Mutations in an antibody Fv modeled against a molybdopterin synthase sulfur carrier subunit

The target is a bacterial molybdopterin synthase sulfur carrier subunit, whose residues are written without a prefix: MKTIKIRYFAMLREETGKDWEDLKTNASNLVELFDELKGLYHFSLPREALRAAVNNSFCDWQEQLVDGSEVVLVPPVAGG

The starting Fv has heavy (H:) and light (L:) chains, each numbered sequentially: VH: QVQLKESGPDLVQPSQTLSLTCTVSGFSLTDYSIHWVRQPPGKGLEWVGTLWPGGSNEYNSALKSRLSISRDTSKNQVFLKLSSLETEDTAMYYCTRGPPDSPYGRILDYWGQGTSVTVSS VL: DIQMTQTTSSLSASLGDRVTFSCRASQDVRDDVNWYQQKPDGTVKLLIFYSLFRVSGVPSRFSGSGSGTDYSLTIANLEQEDFATYFCQQDKSSPITFGSGTKLEIK

Predicted starting complex, target first:
């Protein structure tokens, strides 16, 4: 069991009703974390539409989560 | 590639109506919002208004009574009309692209080159 | 309305220097801060969104930081193309508002 901080932006903020939260989780990577969060909040966007960042760096969805990680899920907000 | 280009007169007189056109390419006006932003000489940027993909408008309250934003989706054009011009409306006018809906925020990812408008009294 | 304040109107620096631009919001903006570069010819581009994420194609020498009401943009190892005016913008609430800009000039 680990505690992570998750920060929400844009539509994810509205879907969670939160700017951020501390979450206790057994998720070992970002895929498992996203699946847990989608089950909890029913996010409208699939994982493939989002980018993930851990400790302010964009990373692969397979990135391992450690206790105290700061996670951001980034909606499709910039073109390209 | 995404491009936006503003066009219109560079010199207008007080009390006239400013008419600007934003011509876009590389995306559809039904998929992205268009925002007008202006910059008076020596000052910061001021949001003027937004046209959302569904066709609705949002206007800066200070300009709302004089402002109209519309589009012709088939020509990839967005129009700005600002009536009853004052010298304070002198500015560089930009059109810029934003996200499809307000819950995505108002991050302005592509900008036109800007068009300079002088309102001379 | 949320006011964005950039108190420094200009900075002077040399090629290779590191510079930091400051921006203060009149209230907590929850990291909803974007940074733009305006070149001398008037062209504008987005550099940073959500206070810290670089847009694709923006060099890694650009970085953003801050929280709450205080935000910063840093450019390391200045290059000739970096001499421009930099604006912050809050995205927390309508109307969106911009700082007045800080012009980076060659020393």
């Amino acid at each position: 069991m680990k505690t992570i901080k998750i920060r929400y932006f844009a539509m994810l903020r509205e879907e969670t009703g939160k700017d951020w939260e501390d979450l206790k989780t057994n998720a070992s990577n970002l895929v498992e974390l996203f699946d847990e969060l989608k089950g909890l909040y029913h996010f409208s966007l699939p994982r493939e539409a989002l980018r993930a960042a851990v400790n302010n760096s964009f990373c692969d969805w397979q990135e391992q989560l450690v206790d105290g990680s700061e996670v951001v899920l980034v909606p499709p907000v910039a073109g390209g | 590639q995404v491009q936006l280009k503003e066009s219109g007169p560079d010199l207008v007189q007080p009390s006239q109506t400013l008419s600007l056109t934003c011509t876009v390419s590389g995306f559809s006006l039904t998929d992205y919002s268009i925002h007008w932003v202006r910059q008076p000489p020596g000052k910061g940027l001021e949001w003027v208004g937004t046209l959302w993909p569904g066709g609705s408008n949002e206007y800066n309250s200070a300009l709302k009574s004089r402002l109209s934003i519309s589009r012709d989706t088939s020509k990839n054009q967005v129009f700005l009309k600002l009536s009853s011009l004052e010298t304070e409306d002198t500015a560089m006018y930009y059109c810029t692209r934003g996200p499809p809906d307000s819950p995505y925020g108002r991050i302005l990812d592509y900008w036109g080159q800007g068009t300079s408008v002088t309102v001379s009294s | 309305d949320i006011q964005m304040t950039q108190t420094t109107s200009s900075l002077s620096a040399s090629l290779g220097d590191r510079v930091t631009f400051s921006c203060r919001a009149s209230q907590d903006v929850r990291d909803d801060v974007n940074w733009y570069q305006q070149k001398p010819d008037g062209t504008v581009k987005l550099l940073i969104f959500y206070s810290l994420f670089r847009v694709s194609g923006v060099p890694s020498r650009f970085s953003g930081s801050g929280s709450g009401t205080d935000y910063s943009l840093t450019i390391a190892n200045l290059e000739q193309e970096d001499f421009a005016t930099y604006f912050c913008q809050q995205d927390k609430s309508s109307p969106i508002t911009f700082g007045s800009g800080t012009k980076l000039e060659i020393k």

All structures and effects described here are predictions from a structural model and have not been verified by measurement.

Round 1. Methionine is put in place of L:Phe53, a CDR-L2 residue that rests against Ala53, Phe58, Val72 and Val74 of the target. In essence, the mutation leaves predicted binding about where it was, and the starting design remains the template. Methionine keeps these contacts except for Val74, while nearby L:Leu52 now reaches Arg7. This largely hydrophobic patch appears to accept a flexible nonpolar side chain as readily as an aromatic ring.

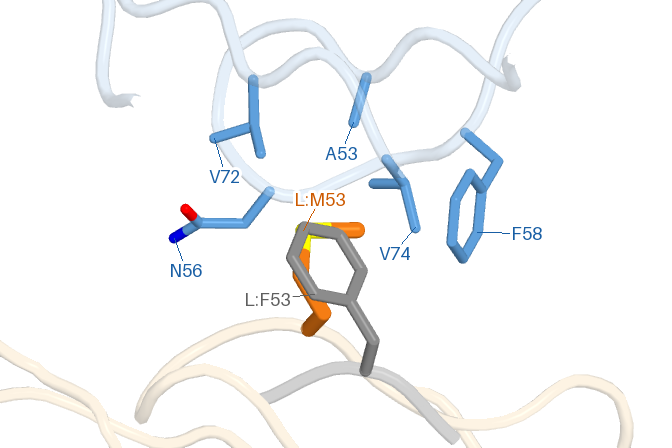
Methionine (orange) in place of L:Phe53 (gray), with target residues Ala53, Asn56, Phe58, Val72 and Val74 in blue. Only one of the repeated predictions is pictured each time, with dashes for its possible hydrogen bonds; the discussion ignores those that don't recur across predictions.

Round 2. Glutamine is put in place of L:Asp31 in CDR-L1, which forms a salt bridge with Arg7 and touches Phe9. The modeled complex suggests that this mutation tightens binding relative to the template, and it is carried forward. Glutamine hydrogen-bonds to Arg7 and lies against both Arg7 and Phe9. A neutral amide may sit more comfortably than a carboxylate beside the Phe9 ring, although the contacts alone do not establish why it is preferred.

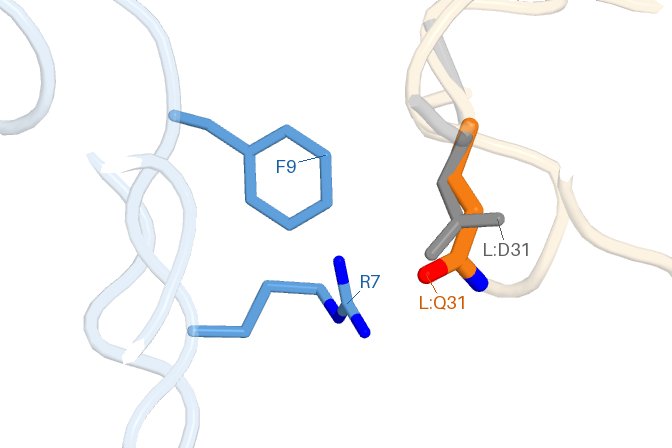
Glutamine in place of L:Asp31, beside Arg7 and Phe9.

Round 3. Phenylalanine is put in place of H:Asp109 in CDR-H3, which contacts Ala78 and hydrogen-bonds to the backbone of Gly79 in the target's C-terminal tail. The prediction for this mutation is that binding falls sharply, and the template is retained. The model cannot place the Fv on the target with any certainty, so there are no new contacts to interpret. Phenylalanine cannot make the side-chain hydrogen bond, but that alone need not account for so large an effect.

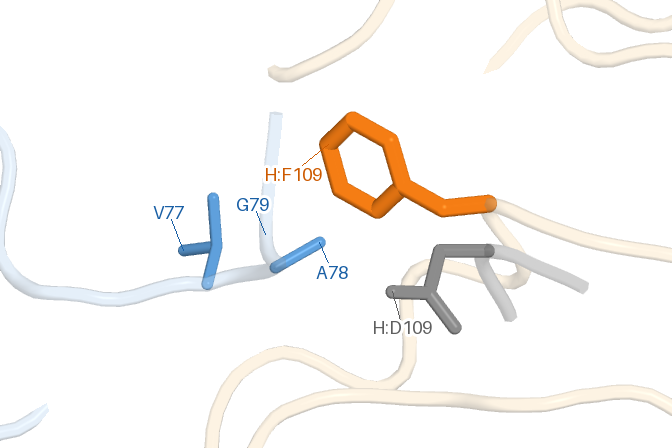
Phenylalanine in place of H:Asp109, near Val77, Ala78 and Gly79.

Round 4. Glycine is put in place of H:Tyr104, a CDR-H3 residue that leans on Met11. Its computed effect on binding is to weaken it, and the mutation is dropped. Glycine only grazes Ala10, and the backbone hydrogen bond between neighboring H:Pro103 and Met11 disappears. Removing the ring probably costs both nonpolar contact and support for the loop conformation that pairs with the target backbone.

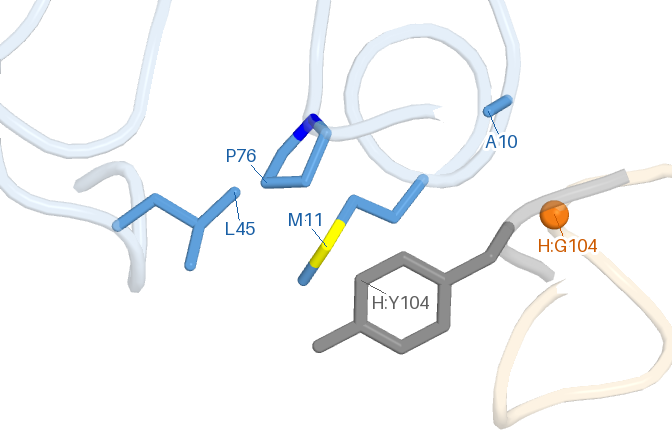
Glycine in place of H:Tyr104, with Ala10, Met11, Leu45 and Pro76.

Round 5. Glutamine is put in place of L:Arg30 in CDR-L1. The arginine forms a salt bridge with Asp19 and a backbone hydrogen bond with Arg13, against which it lies despite their like charges. The predicted effect is unfavorable for binding, so the template stands. Glutamine preserves the backbone bond and touches Asp19, but offers it only a neutral hydrogen bond, and L:Lys92 now sits near the like charge of Arg13. The salt bridge seems to be worth more than any repulsion that the arginine incurs.

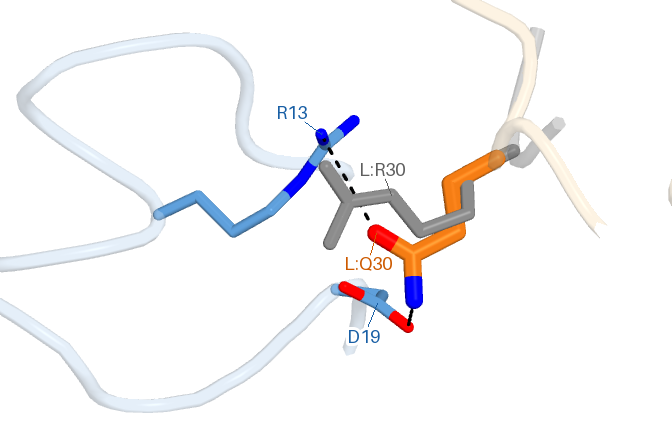
Glutamine in place of L:Arg30, between Arg13 and Asp19.

Round 6. Phenylalanine is put in place of H:Tyr32, and lysine in place of L:Arg30. The tyrosine, in CDR-H1, touches Ala78, and the arginine engages Arg13 and Asp19 as before. On the model's reading, the pair is a loss for binding, and neither mutation is kept. H:Phe32 has no lasting contact with the target, while L:Lys30 retains the backbone bond to Arg13 and the salt bridge with Asp19 but no longer rests against Arg13. The lost Ala78 contact may be responsible, though the two effects cannot be separated.

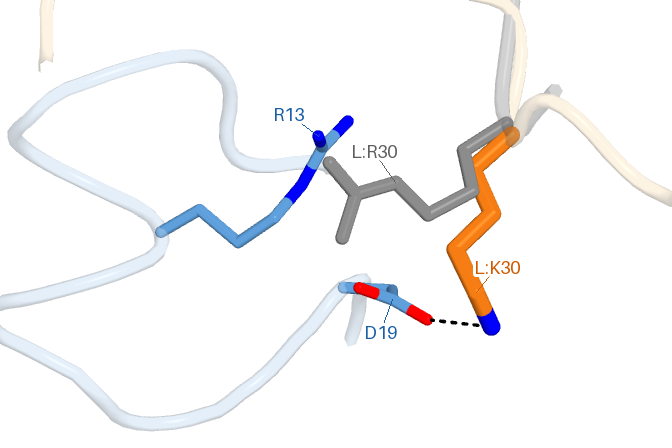
Lysine in place of L:Arg30, with Arg13 and Asp19.

Round 7. Arginine is put in place of H:Pro103, and leucine in place of L:Phe53. The proline, in CDR-H3, touches Met11 and shares a backbone-to-backbone hydrogen bond with it, while the phenylalanine covers Ala53, Asn56, Phe58, Val72 and Val74. Overall, the mutations push predicted binding upward, and both enter the template. H:Arg103 reproduces the proline's interactions, and L:Leu53 makes a smaller footprint on Asn56 and Val72. These contacts do not explain the gain, and neither mutation can be credited alone.

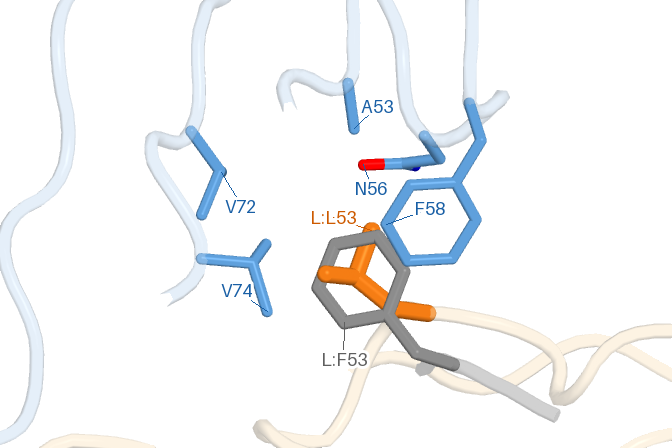
Leucine in place of L:Phe53, facing Ala53, Asn56, Phe58, Val72 and Val74.

Round 8. Valine is put in place of H:Ile107, a CDR-H3 residue in contact with Val77, and tryptophan in place of L:Arg30, the partner of Arg13 and Asp19. The modeled complex suggests that the pair loosens binding, and the template is unchanged. Valine still meets Val77, and tryptophan keeps the contact and backbone bond with Arg13, but the salt bridge with Asp19 is gone. As in round 5, the missing positive charge is a plausible cause, although the shorter valine may also contribute.

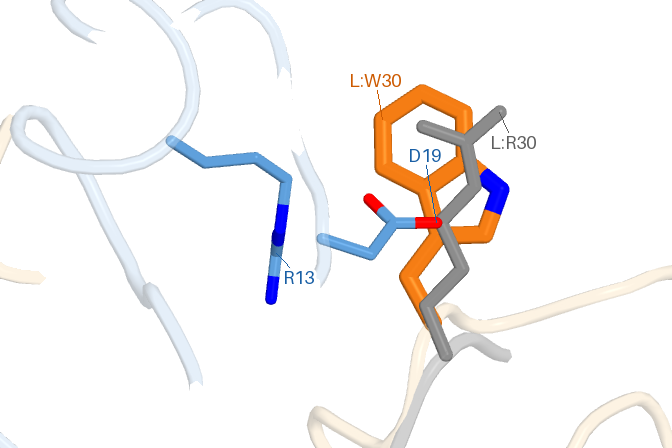
Tryptophan in place of L:Arg30, next to Arg13 and Asp19.

Round 9. Tyrosine is put in place of H:Arg103, which contacts Met11 and bonds to its backbone, and methionine in place of L:Gln31, which hydrogen-bonds to Arg7 and touches Phe9. The prediction here is that binding stays roughly flat, and the pair is not adopted. Both hydrogen bonds are lost, but tyrosine lies against Met11 and Glu14, and methionine against Arg7 and Phe9. In addition, L:Tyr50 trades Val74 for Val77, and L:Leu53 reaches Phe58. The added packing may offset the lost polar interactions.

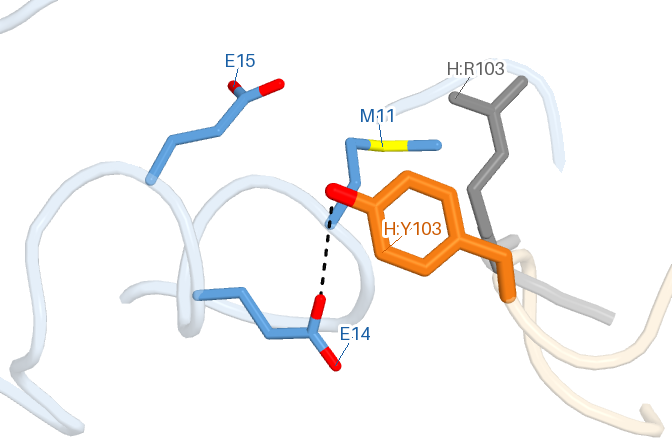
Tyrosine in place of H:Arg103, near Met11, Glu14 and Glu15.

Round 10. Tyrosine is put in place of H:Asp109, which touches Ala78 and bonds to the Gly79 backbone. Its computed effect is to leave binding much as it is, so aspartate stays. Tyrosine maintains the Ala78 contact without the hydrogen bond, which therefore appears dispensable. The contrast with phenylalanine in round 3 could reflect a preference for a polar group here, but no hydroxyl contact with the target explains it, and the templates differ.

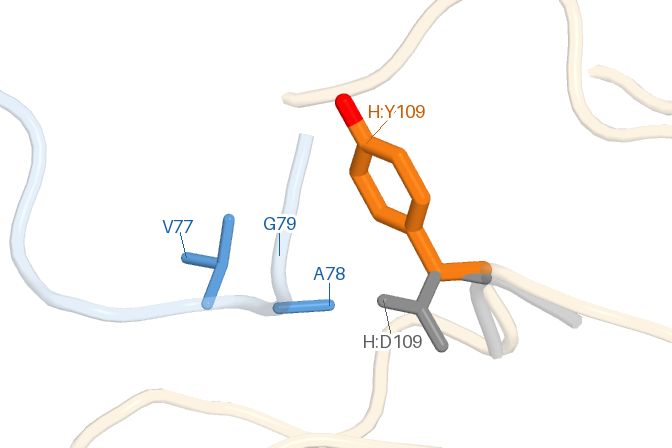
Tyrosine in place of H:Asp109, alongside Val77, Ala78 and Gly79.

Round 11. Serine is put in place of L:Leu53, which rests on Asn56 and Val72. The predicted effect is strongly unfavorable for binding, and the mutation is discarded. The Fv shifts on the target, bringing the serine and L:Leu52 against Phe58. H:Arg103 moves from Met11 to Glu14, H:Asp109 loses its bond to Gly79, and framework residue L:Phe49 leaves Val74. Since phenylalanine, methionine and leucine are all accommodated at L:53, a sizable nonpolar side chain probably helps hold the whole Fv in position.

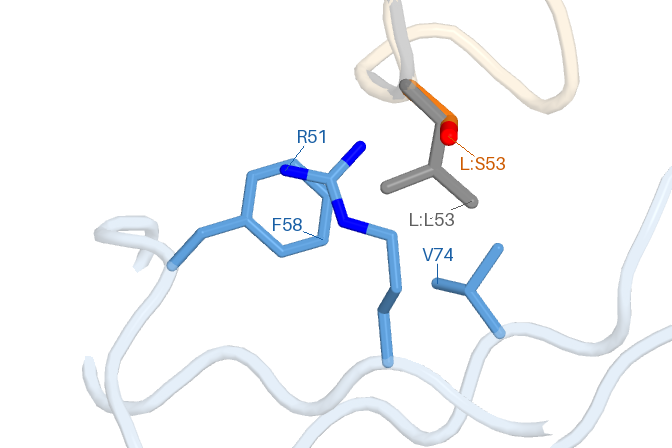
Serine in place of L:Leu53, with the previous binder superimposed on the new pose and Arg51, Phe58 and Val74 shown.

Round 12. Lysine is put in place of L:Arg30, which engages Arg13 and Asp19, and glycine in place of L:Leu52, a CDR-L2 residue that only brushes Arg7 and Asn56. On the model's reading, the pair is a gain for binding, and it defines the new template. Lysine preserves the arginine's interactions and also lies against Asp19. Glycine just skims Asn56, and L:Tyr50 now reaches Val72. Trimming a little-used side chain may let CDR-L2 settle closer, but lysine has appeared in both a losing and a winning pair, and the contribution of each mutation remains unresolved.

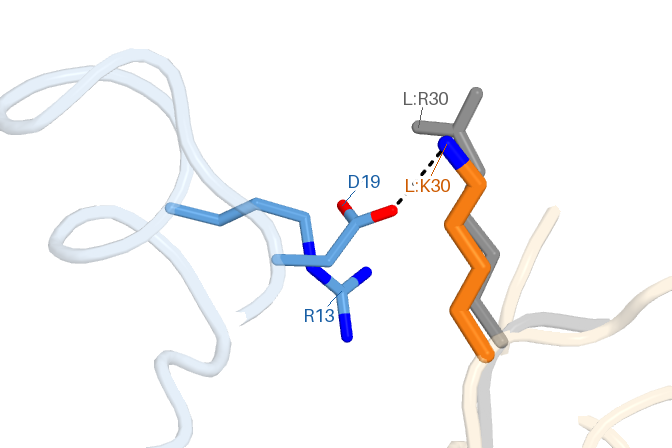
Lysine in place of L:Arg30, adjacent to Arg13 and Asp19.

Round 13. Alanine is put in place of L:Asp32, which forms a salt bridge from CDR-L1 to Arg13, and arginine in place of L:Gly52, which lies at the margin of Asn56. Taken together, the mutations push predicted binding steeply downward, and both are dropped. Alanine makes no persistent contact, and arginine touches Asn56 but brings its positive charge close to Arg7. The backbone bond from L:Lys30 to Arg13 is lost, as are the contacts of L:Phe49 with Ala78 and L:Tyr50 with Val72, although H:Pro99 gains Val77 and H:Tyr104 gains Leu45. The broken salt bridge and the new repulsion are both credible causes.

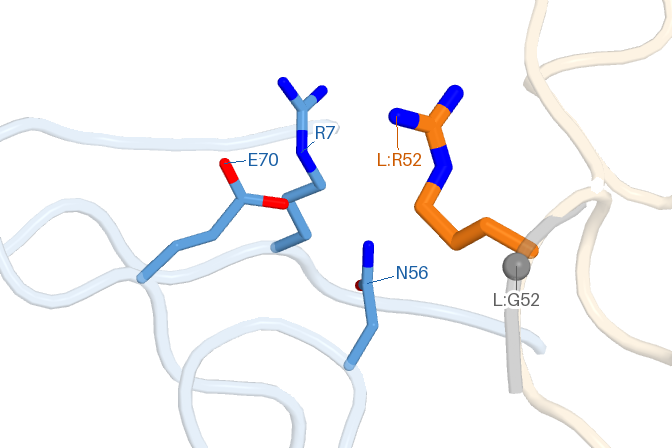
Arginine in place of L:Gly52, with Arg7, Asn56 and Glu70.

Round 14. Asparagine is put in place of H:Tyr104, which in this template spans Met11, Pro75 and Pro76. The modeled complex suggests that the mutation greatly loosens binding, and tyrosine is retained. Asparagine touches Pro76 and Val77 but misses Met11 and Pro75. Elsewhere, L:Phe49 loses Val77, L:Tyr50 loses Val72, L:Leu53 exchanges Ala53 for Phe58, and H:Pro99 picks up Val77. Together with round 4, this suggests that a large ring is needed to cover the nonpolar surface between Met11 and the prolines.

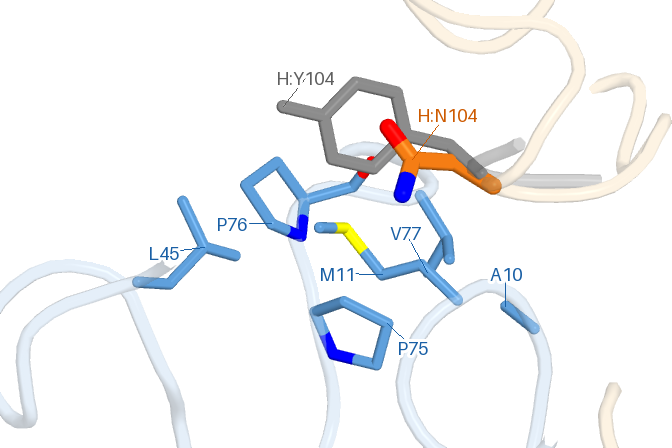
Asparagine in place of H:Tyr104, among Ala10, Met11, Leu45, Pro75, Pro76 and Val77.

Round 15. Glycine is put in place of L:Gln31, which contacts Phe9 and hydrogen-bonds to Arg7, and leucine in place of L:Lys92, a CDR-L3 residue in marginal contact with Arg13. The prediction for this pair is that binding is about level, and the template stands. Glycine scarcely reaches Arg7 and Phe9, leucine remains at the edge of Arg13, and L:Phe49 loses Ala78. The glutamine contacts may matter little, or removing a positive charge near Arg13 may compensate for their loss.

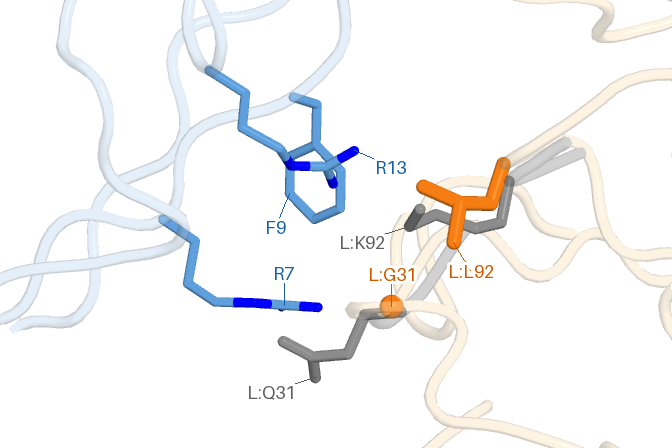
Glycine in place of L:Gln31 and leucine in place of L:Lys92, with Arg7, Phe9 and Arg13.

The best design overall is the template from round 12, which carries H:Arg103, L:Lys30, L:Gln31, L:Gly52 and L:Leu53. It is predicted to bind far better than the starting Fv, and its interface is modeled with confidence. Its sequence is: VH: QVQLKESGPDLVQPSQTLSLTCTVSGFSLTDYSIHWVRQPPGKGLEWVGTLWPGGSNEYNSALKSRLSISRDTSKNQVFLKLSSLETEDTAMYYCTRGPPDSRYGRILDYWGQGTSVTVSS VL: DIQMTQTTSSLSASLGDRVTFSCRASQDVKQDVNWYQQKPDGTVKLLIFYSGLRVSGVPSRFSGSGSGTDYSLTIANLEQEDFATYFCQQDKSSPITFGSGTKLEIK

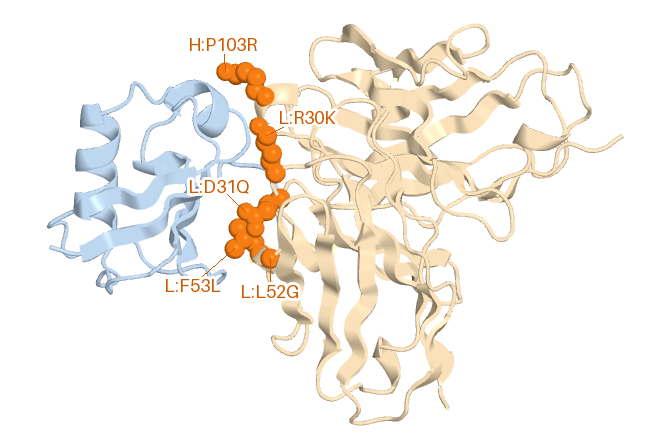
The final complex, with the target in pale blue, the Fv in pale orange and the side chains that differ from the start as orange spheres.

For this target, the predictions favor broad nonpolar coverage with complementary charges alongside it. They favor a large aromatic residue at H:104, over Met11, Pro75 and Pro76, and a sizable hydrophobic residue at L:53, near Ala53 and Asn56. L:Phe49, L:Tyr50 and H:Ile107 complete the modeled cover of Phe9, Phe58, Val72, Val74 and Val77, though none is tested alone. The target's tail is held by backbone hydrogen bonds from Gly79 to H:Asp109 and from Gly80 to H:Tyr110, with tyrosine an accepted alternative at H:109.

The favored charges are a positive one at L:30, facing Asp19, and probably a negative one at L:32, facing Arg13. Glutamine is preferred to aspartate at L:31, although this position and H:103 tolerate varied side chains in combination, and glycine suffices at L:52. The predictions argue against small or short polar residues at H:104, serine at L:53, neutral residues at L:30 and phenylalanine at H:109, and, less certainly, against a positive charge at L:52 beside Arg7.